# Fitting a helical minibinder to a DNA alkylation repair enzyme

Target, a bacterial DNA alkylation repair enzyme: MRLTGFLALVYRYEKCKTEDRKKELVDFYIAHLDYVNNWDLVDTSCHSILGEYYWKREKDLFYELADSGHLWKQRIAIISSYHWIKKGDFTDALDLAEKLKNHTHDLMHKAVGWMLREIGNRDFDTELEFLEKHYQTLPRTALRYAIEKFPEELRQDFLKGRI

Starting binder, 65 residues: MSAEELVQHLENLHQILMTFIRRFRESLSDGSVSDERRMQLLRHIISSIEAMERTIEEIEEALRQ

Structure prediction before any mutation:
Amino acid sequence: MRLTGFLALVYRYEKCKTEDRKKELVDFYIAHLDYVNNWDLVDTSCHSILGEYYWKREKDLFYELADSGHLWKQRIAIISSYHWIKKGDFTDALDLAEKLKNHTHDLMHKAVGWMLREIGNRDFDTELEFLEKHYQTLPRTALRYAIEKFPEELRQDFLKGRI
Amino acid sequence: MSAEELVQHLENLHQILMTFIRRFRESLSDGSVSDERRMQLLRHIISSIEAMERTIEEIEEALRQ
Repeated sequence: MRLTGFLALVYRYEKCKTEDRKKELVDFYIAHLDYVNNWDLVDTSCHSILGEYYWKREKDLFYELADSGHLWKQRIAIISSYHWIKKGDFTDALDLAEKLKNHTHDLMHKAVGWMLREIGNRDFDTELEFLEKHYQTLPRTALRYAIEKFPEELRQDFLKGRI
Repeated sequence: MSAEELVQHLENLHQILMTFIRRFRESLSDGSVSDERRMQLLRHIISSIEAMERTIEEIEEALRQ
């Protein structure tokens, strides 16, 4: 699927008026992921389609994706939570972050760190509590991404373990 | 960053500042907190204020363009 096809799919999804049509687009989105040659668009679109569709639905799918052992499925699981973060619900984003934080791949470290940063941009205490609990085991790249917007003294305390 | 994004960052820094002010205030009545830890909390307050000042300067620059 070409880049312009994904952008059109996000646009069509955002214009949908019925849940049945949204489901069709969700299924189409999922079925065509294997043909993608630009994962940056998938990373930025999955929260607009999958995150939005599942916002008030059961989220078992995302925990199955996180447990799949497949890099792009695991990345979709955590990045889809960005929609819920924007809605002010951090529960599943934190659960998925904790499940995925010690992944071996750098792309997962960046995704986890990014979602933690987005939580903290909206609720600093919530991000701070997660980081105080997990900073010693969190991969370096994930930590650097999560604390990027912190004042320098706090950033250095996390990086040097003075927490 | 756009001026709007910079204002959002300033609001985030305010949250950070208020967290460390609250933690510092609580430390004054908590005998288990060391003087070293209290000084660390003060440095977080100071660093947050400095970051807010820099962000305000960036907003001014964005508005002059």

The site on the target includes a helical stretch with G120, N121, F124, D125, L128 and E132, a loop running from K149 to P151, and a helix carrying E153, L154 and D157. The binder approaches it with helices 1 and 2. All structures and binding effects described here are computed, and none has been measured. Each round makes one mutation in the best design so far and is judged against that design.

## Helix 1 and the surface around the target's F124

What does Q15L do to the starting binder? It is predicted to be tolerated, with no real change. Q15 on helix 1 hydrogen-bonds to the backbone of the target's N121 and F124, whereas leucine only grazes the target's R122. Those bonds appear dispensable, but nothing is gained, so Q15 stays.

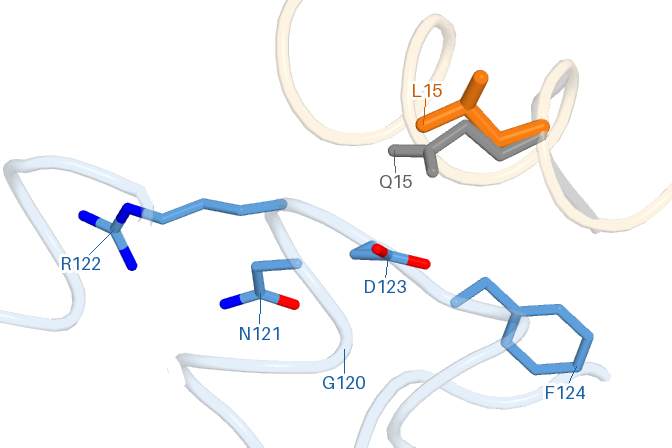
Q15L near the target's G120 to F124, with the old side chain gray, the new one orange and target residues blue. The close-ups each come from a single predicted structure, whose polar contacts are dashed; some don't hold up in repeat predictions, and the text doesn't count them.

How does R23Y fare? Computed binding goes down sharply. R23 on helix 1 rests against the target's L128 and forms a salt bridge with E132. With tyrosine, the binder has no reliable pose. A long, positively charged side chain probably suits this acidic region in a way that a neutral ring cannot.

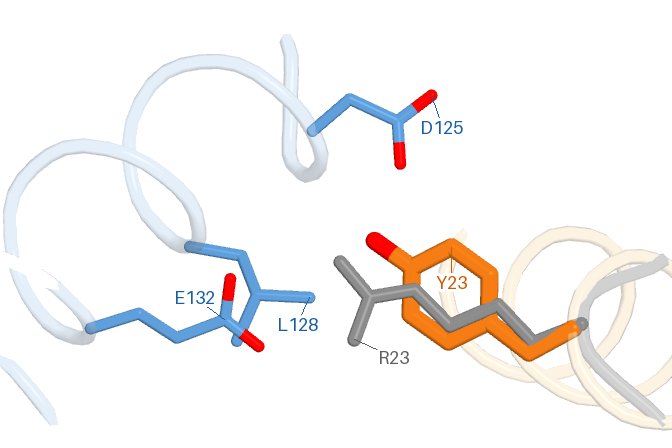
R23Y overlaid on the earlier pose, with the target's D125, L128 and E132.

What happens with L13W? The variant underperforms in silico. Both side chains lie against the target's P151, but other helix 1 contacts shift. H9 leaves the target's K149, I16 leaves F150, and T19 loses its hydrogen bond to D125. Although the binder's F20 gains L128 and its R23 gains D125, the bulky ring seems to seat the helix less well.

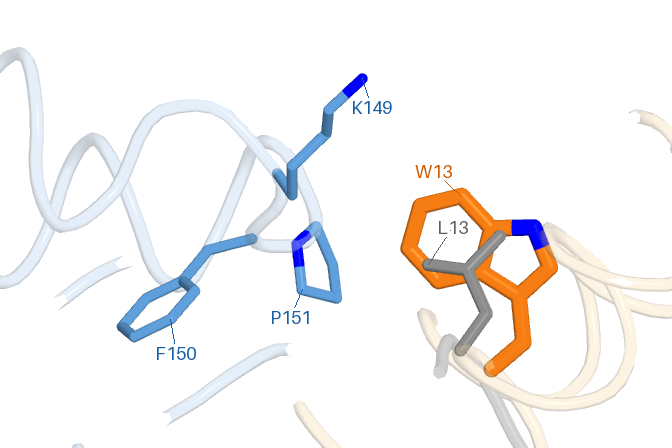
L13W beside the target's K149, F150 and P151.

What is the effect of Q8S? Predicted affinity is far lower. Q8 on helix 1 has no persistent contact with the target, yet the serine variant cannot be placed with confidence. The contacts do not explain this. Serine favors a helix less than glutamine does, which is one possible cause.

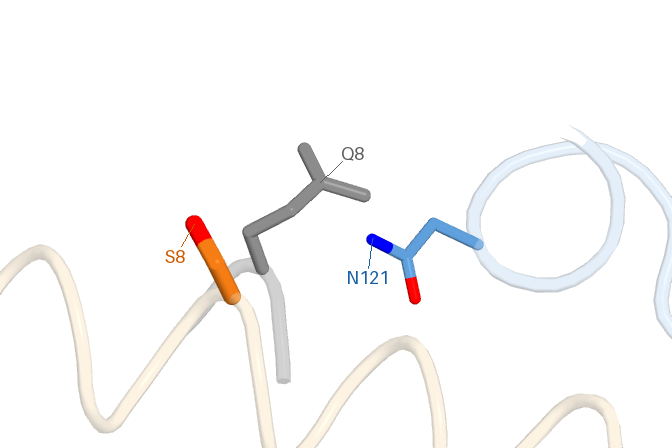
Q8S with the target's N121.

Where does I16K leave the design? The mutation is predicted to be severely damaging. I16 on helix 1 nestles among the target's F124, F150 and P151, and lysine leaves no dependable pose. This nonpolar patch probably needs a close hydrophobic fit, and it offers little to compensate for burying a charge.

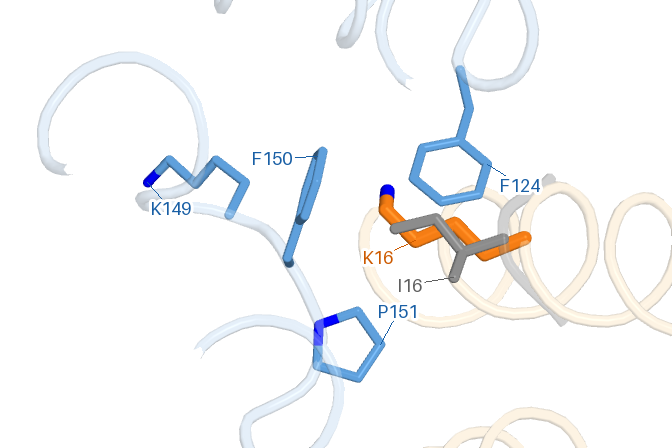
I16K among the target's F124, K149, F150 and P151.

## Both helices and the target's P151 region

What follows from S47M? Computed binding goes down. S47 on helix 2 hydrogen-bonds to the backbone of the target's E153, while methionine merely leans on that residue. The same helix 1 contacts disappear as with L13W. New ones form, from the binder's F20, R23 and R37 to the target's L128, D125 and E132 respectively, but apparently do not compensate. This spot seems to prefer a short polar group.

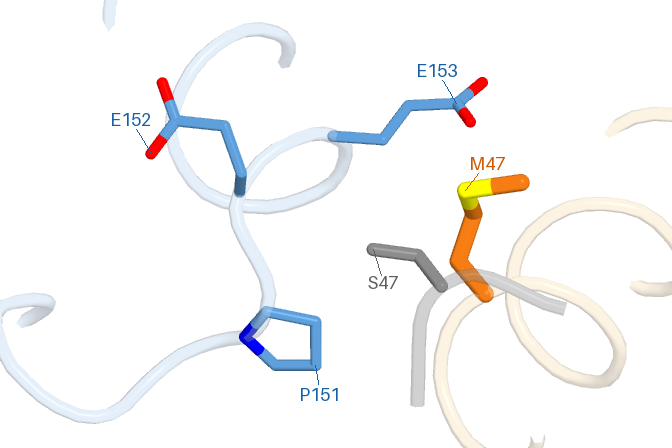
S47M beside the target's P151, E152 and E153.

How does N12D compare? Predicted affinity is lower. N12 on helix 1 brushes the target's G120, N121 and K149, and aspartate brushes only N121. Elsewhere, the gains and losses match those of S47M. Different mutations thus produce a similar, less favored arrangement, though the light contacts at position 12 do not reveal why.

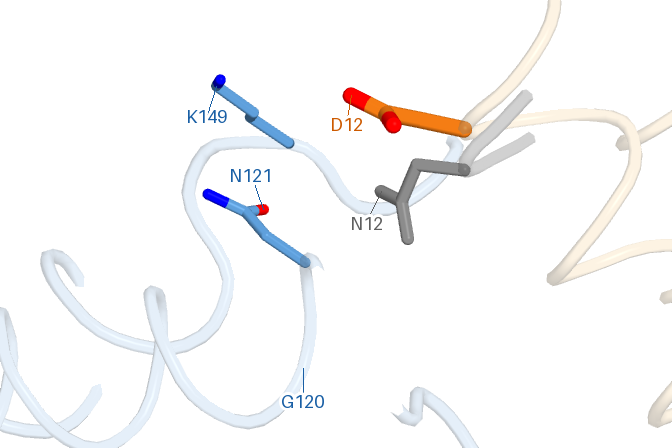
N12D near the target's G120, N121 and K149.

What comes of Q15Y? Computed binding is essentially unchanged. In place of glutamine's bonds to the target backbone, tyrosine lies along the target's D123, F124 and D125 and hydrogen-bonds to both aspartates. Meanwhile, the binder's I16 loses touch with F150. Together with Q15L, this suggests a permissive position where extra contacts need not help. Q15 is retained.

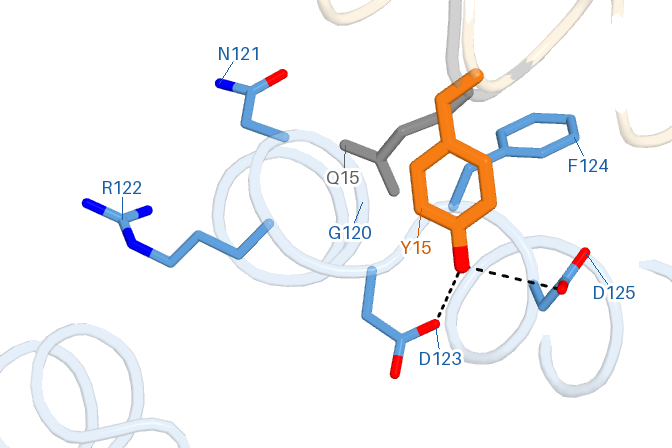
Q15Y along the target's G120 to D125.

What about S47D? It is predicted to be tolerated, without a clear gain. Aspartate keeps serine's hydrogen bond to the target's E153 backbone, adds one to the E152 backbone, and sits against P151 and E153. Unlike methionine, it can accept hydrogen bonds from the exposed backbone at the start of this target helix. Repulsion from the nearby glutamates may offset the benefit, and S47 stays.

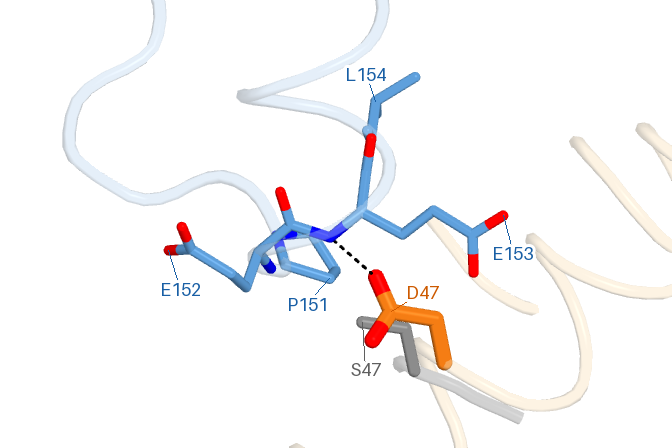
S47D beside the target's P151 to L154.

## The middle of the interface

How does the binder respond to F20R? It underperforms badly in silico. F20 on helix 1 presses against the target's F124 and L154, and no trustworthy pose emerges with arginine. The site has many acidic residues, but this patch is hydrophobic and probably a poor place for a charge.

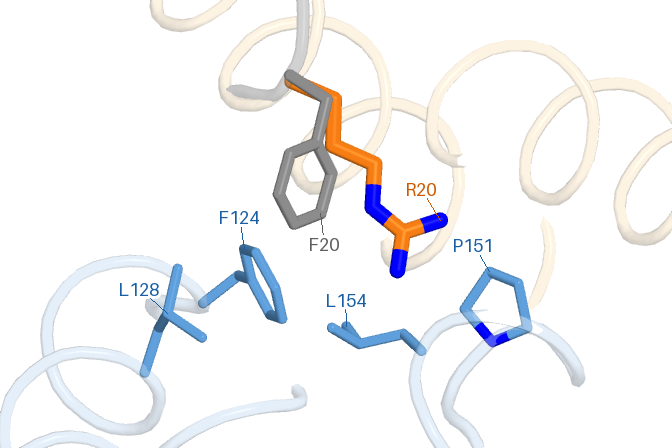
F20R overlaid on the earlier pose, with the target's F124, L128, P151 and L154.

What is the result of T19S? Predicted affinity is higher, and this variant becomes the best design so far. Like threonine, serine at this helix 1 position touches the target's F124 and hydrogen-bonds to D125. Around it, the binder's Q15 gains a bond to the G120 backbone, its S47 settles against E153, and its R23 trades the salt bridge with E132 for one with D125. Dropping a methyl group while keeping the hydroxyl may let the binder sit more comfortably. The following rounds carry S19.

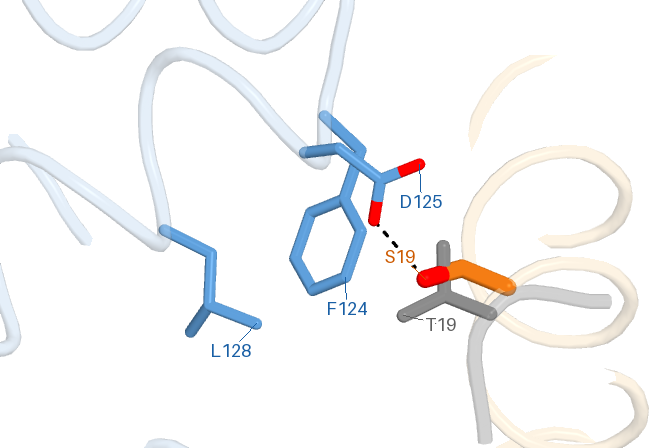
T19S beside the target's F124, D125 and L128.

What does F20D do on this background? Computed binding goes down steeply. Aspartate removes the ring that covers the target's F124 and L154, and the binder's placement becomes uncertain. Since both charges fare poorly here, the likely requirement is a sizeable nonpolar surface.

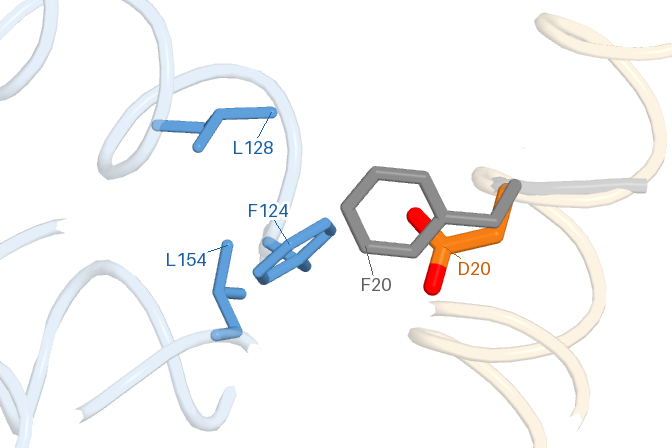
F20D overlaid on the earlier pose, with the target's F124, L128 and L154.

How does H44S turn out? It is predicted to be highly damaging. H44 on helix 2 lies across the target's E153, L154 and D157 and hydrogen-bonds to D157. Serine holds no lasting contact. It can form hydrogen bonds, but is probably too short to reach the aspartate or cover the leucine.

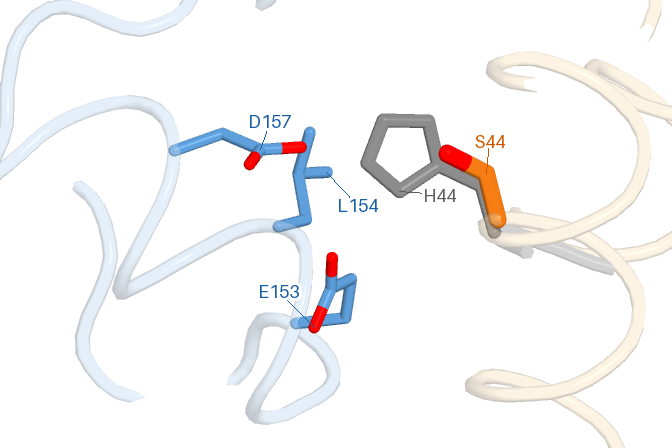
H44S facing the target's E153, L154 and D157.

What happens with R23E? Predicted affinity is much lower. The binder's R23 now pairs with the target's D125, and glutamate yields no convincing pose. The mutation puts a negative charge beside an acid, where repulsion is expected. Along with R23Y, it points to a need for positive charge at this position.

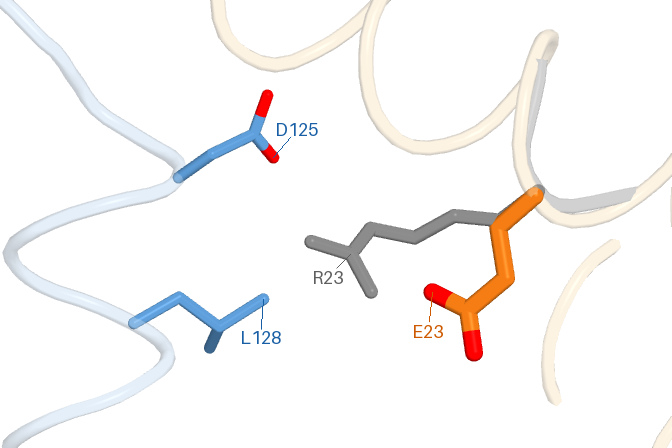
R23E overlaid on the earlier pose, with the target's D125 and L128.

What is the effect of R43M? This variant underperforms in silico. R43 on helix 2 runs alongside the target's E153 and forms a salt bridge with it, whereas methionine makes no stable contact. A long, flexible side chain is apparently not enough without the charge that draws it to the glutamate.

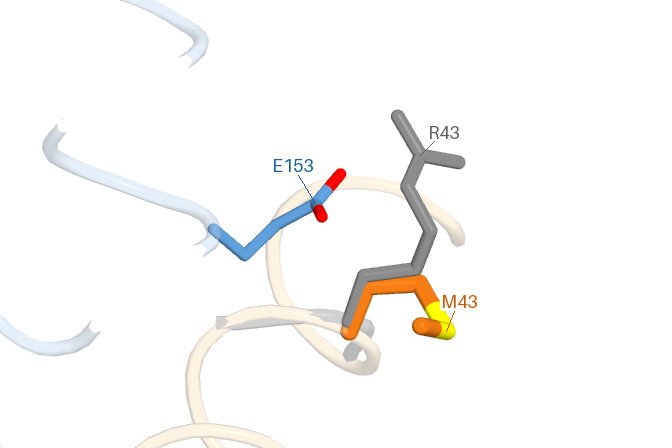
R43M near the target's E153.

How does I16F fare? Computed binding goes far down. Isoleucine fits against the target's F124, F150 and P151, but phenylalanine leaves the pose unresolved. Because the new residue is also hydrophobic, size and shape are the likely problem. Taken with I16K, this suggests that the patch wants a compact nonpolar side chain.

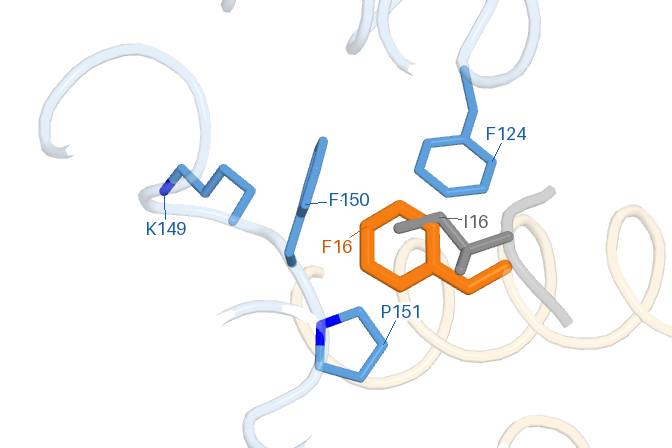
I16F among the target's F124, K149, F150 and P151.

## Along the target's K149 to D157

What changes with S48T? The mutation is predicted to be tolerated, leaving binding about level. S48 on helix 2 only skims the target's P151, while threonine, with its extra methyl group, rests against it. The binder's Q15 exchanges a bond to the D123 backbone for one to the N121 backbone, and its I16 loses F150. These changes may cancel out, and S48 is kept.

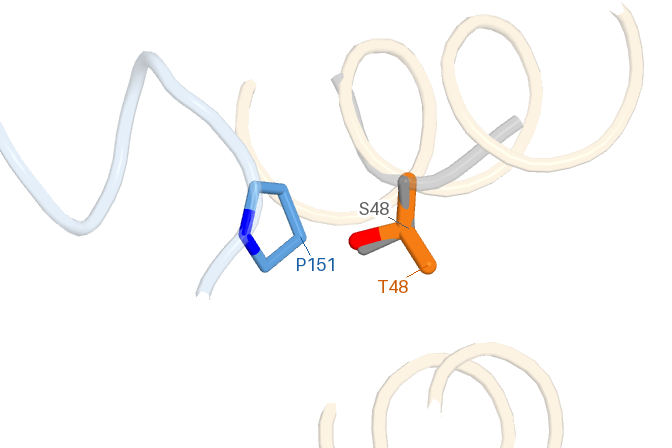
S48T beside the target's P151.

Where does H9Q lead? Predicted affinity hardly moves. H9 on helix 1 leans on the target's K149, whereas glutamine finds no consistent partner. The binder's S47 also stops packing against E153. Neither contact seems essential, but with no improvement, H9 remains.

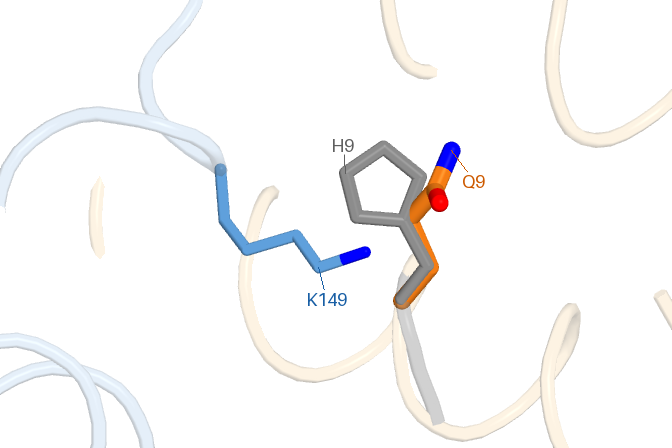
H9Q near the target's K149.

What does H44Y do? It outperforms the best design so far in silico and is carried forward. Tyrosine preserves histidine's packing on the target's E153, L154 and D157, as well as the hydrogen bond to D157. On the other helix, the binder's F20 now also reaches the target's L128. The larger ring may fill the space better while still offering a donor to the aspartate, a reading consistent with the loss seen for H44S.

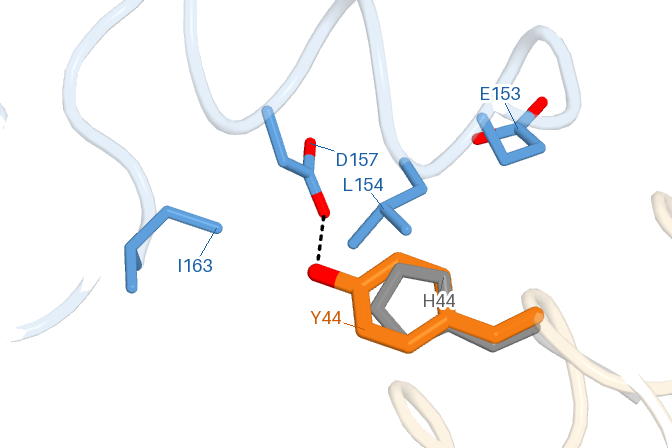
H44Y with the target's E153, L154, D157 and I163.

## What this target wants from a binder

The best design overall is T19S+H44Y. Its predicted affinity is much higher than that of the starting binder, and its interface is modelled with confidence.

Final binder: MSAEELVQHLENLHQILMSFIRRFRESLSDGSVSDERRMQLLRYIISSIEAMERTIEEIEEALRQ

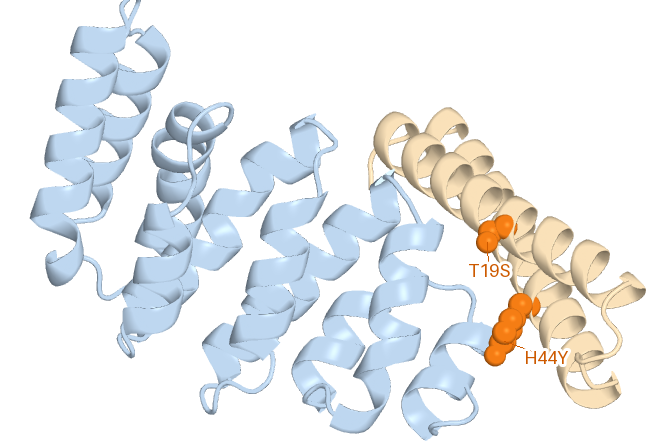
The whole final complex, with the target pale blue, the binder pale orange and the side chains that differ from the start as orange spheres.

The predictions favor a closely fitted hydrophobic center on helix 1. The binder's I16 supplies a compact side chain for the target's F124, F150 and P151, and its F20 supplies a ring for F124, L128 and L154. Leucine is preferred to tryptophan at binder position 13, against the target's P151.

Around that center, they favor partners for the target's acids. The binder's S19 offers a small hydroxyl-bearing side chain to D125, which also pairs with the binder's R22 and R23. On helix 2, position 44 does best with tyrosine, which both covers the target's L154 and bonds to D157. The binder's Q40, never varied, also bonds to D157. Position 47 suits a short polar residue that can bond to the target backbone. Arginine is preferred to methionine at position 43, although its salt bridge to E153 is not a steady feature of the final model.

Binder positions 9, 15 and 48 accept the mutations tried, without predicted benefit. The computed results argue against charge at 16 or 20, large rings at 13 or 16, loss of the positive charge at 23, a tiny side chain at 44 and methionine at 47. They also favor keeping Q8 and N12, even though those residues make little or no contact with the target.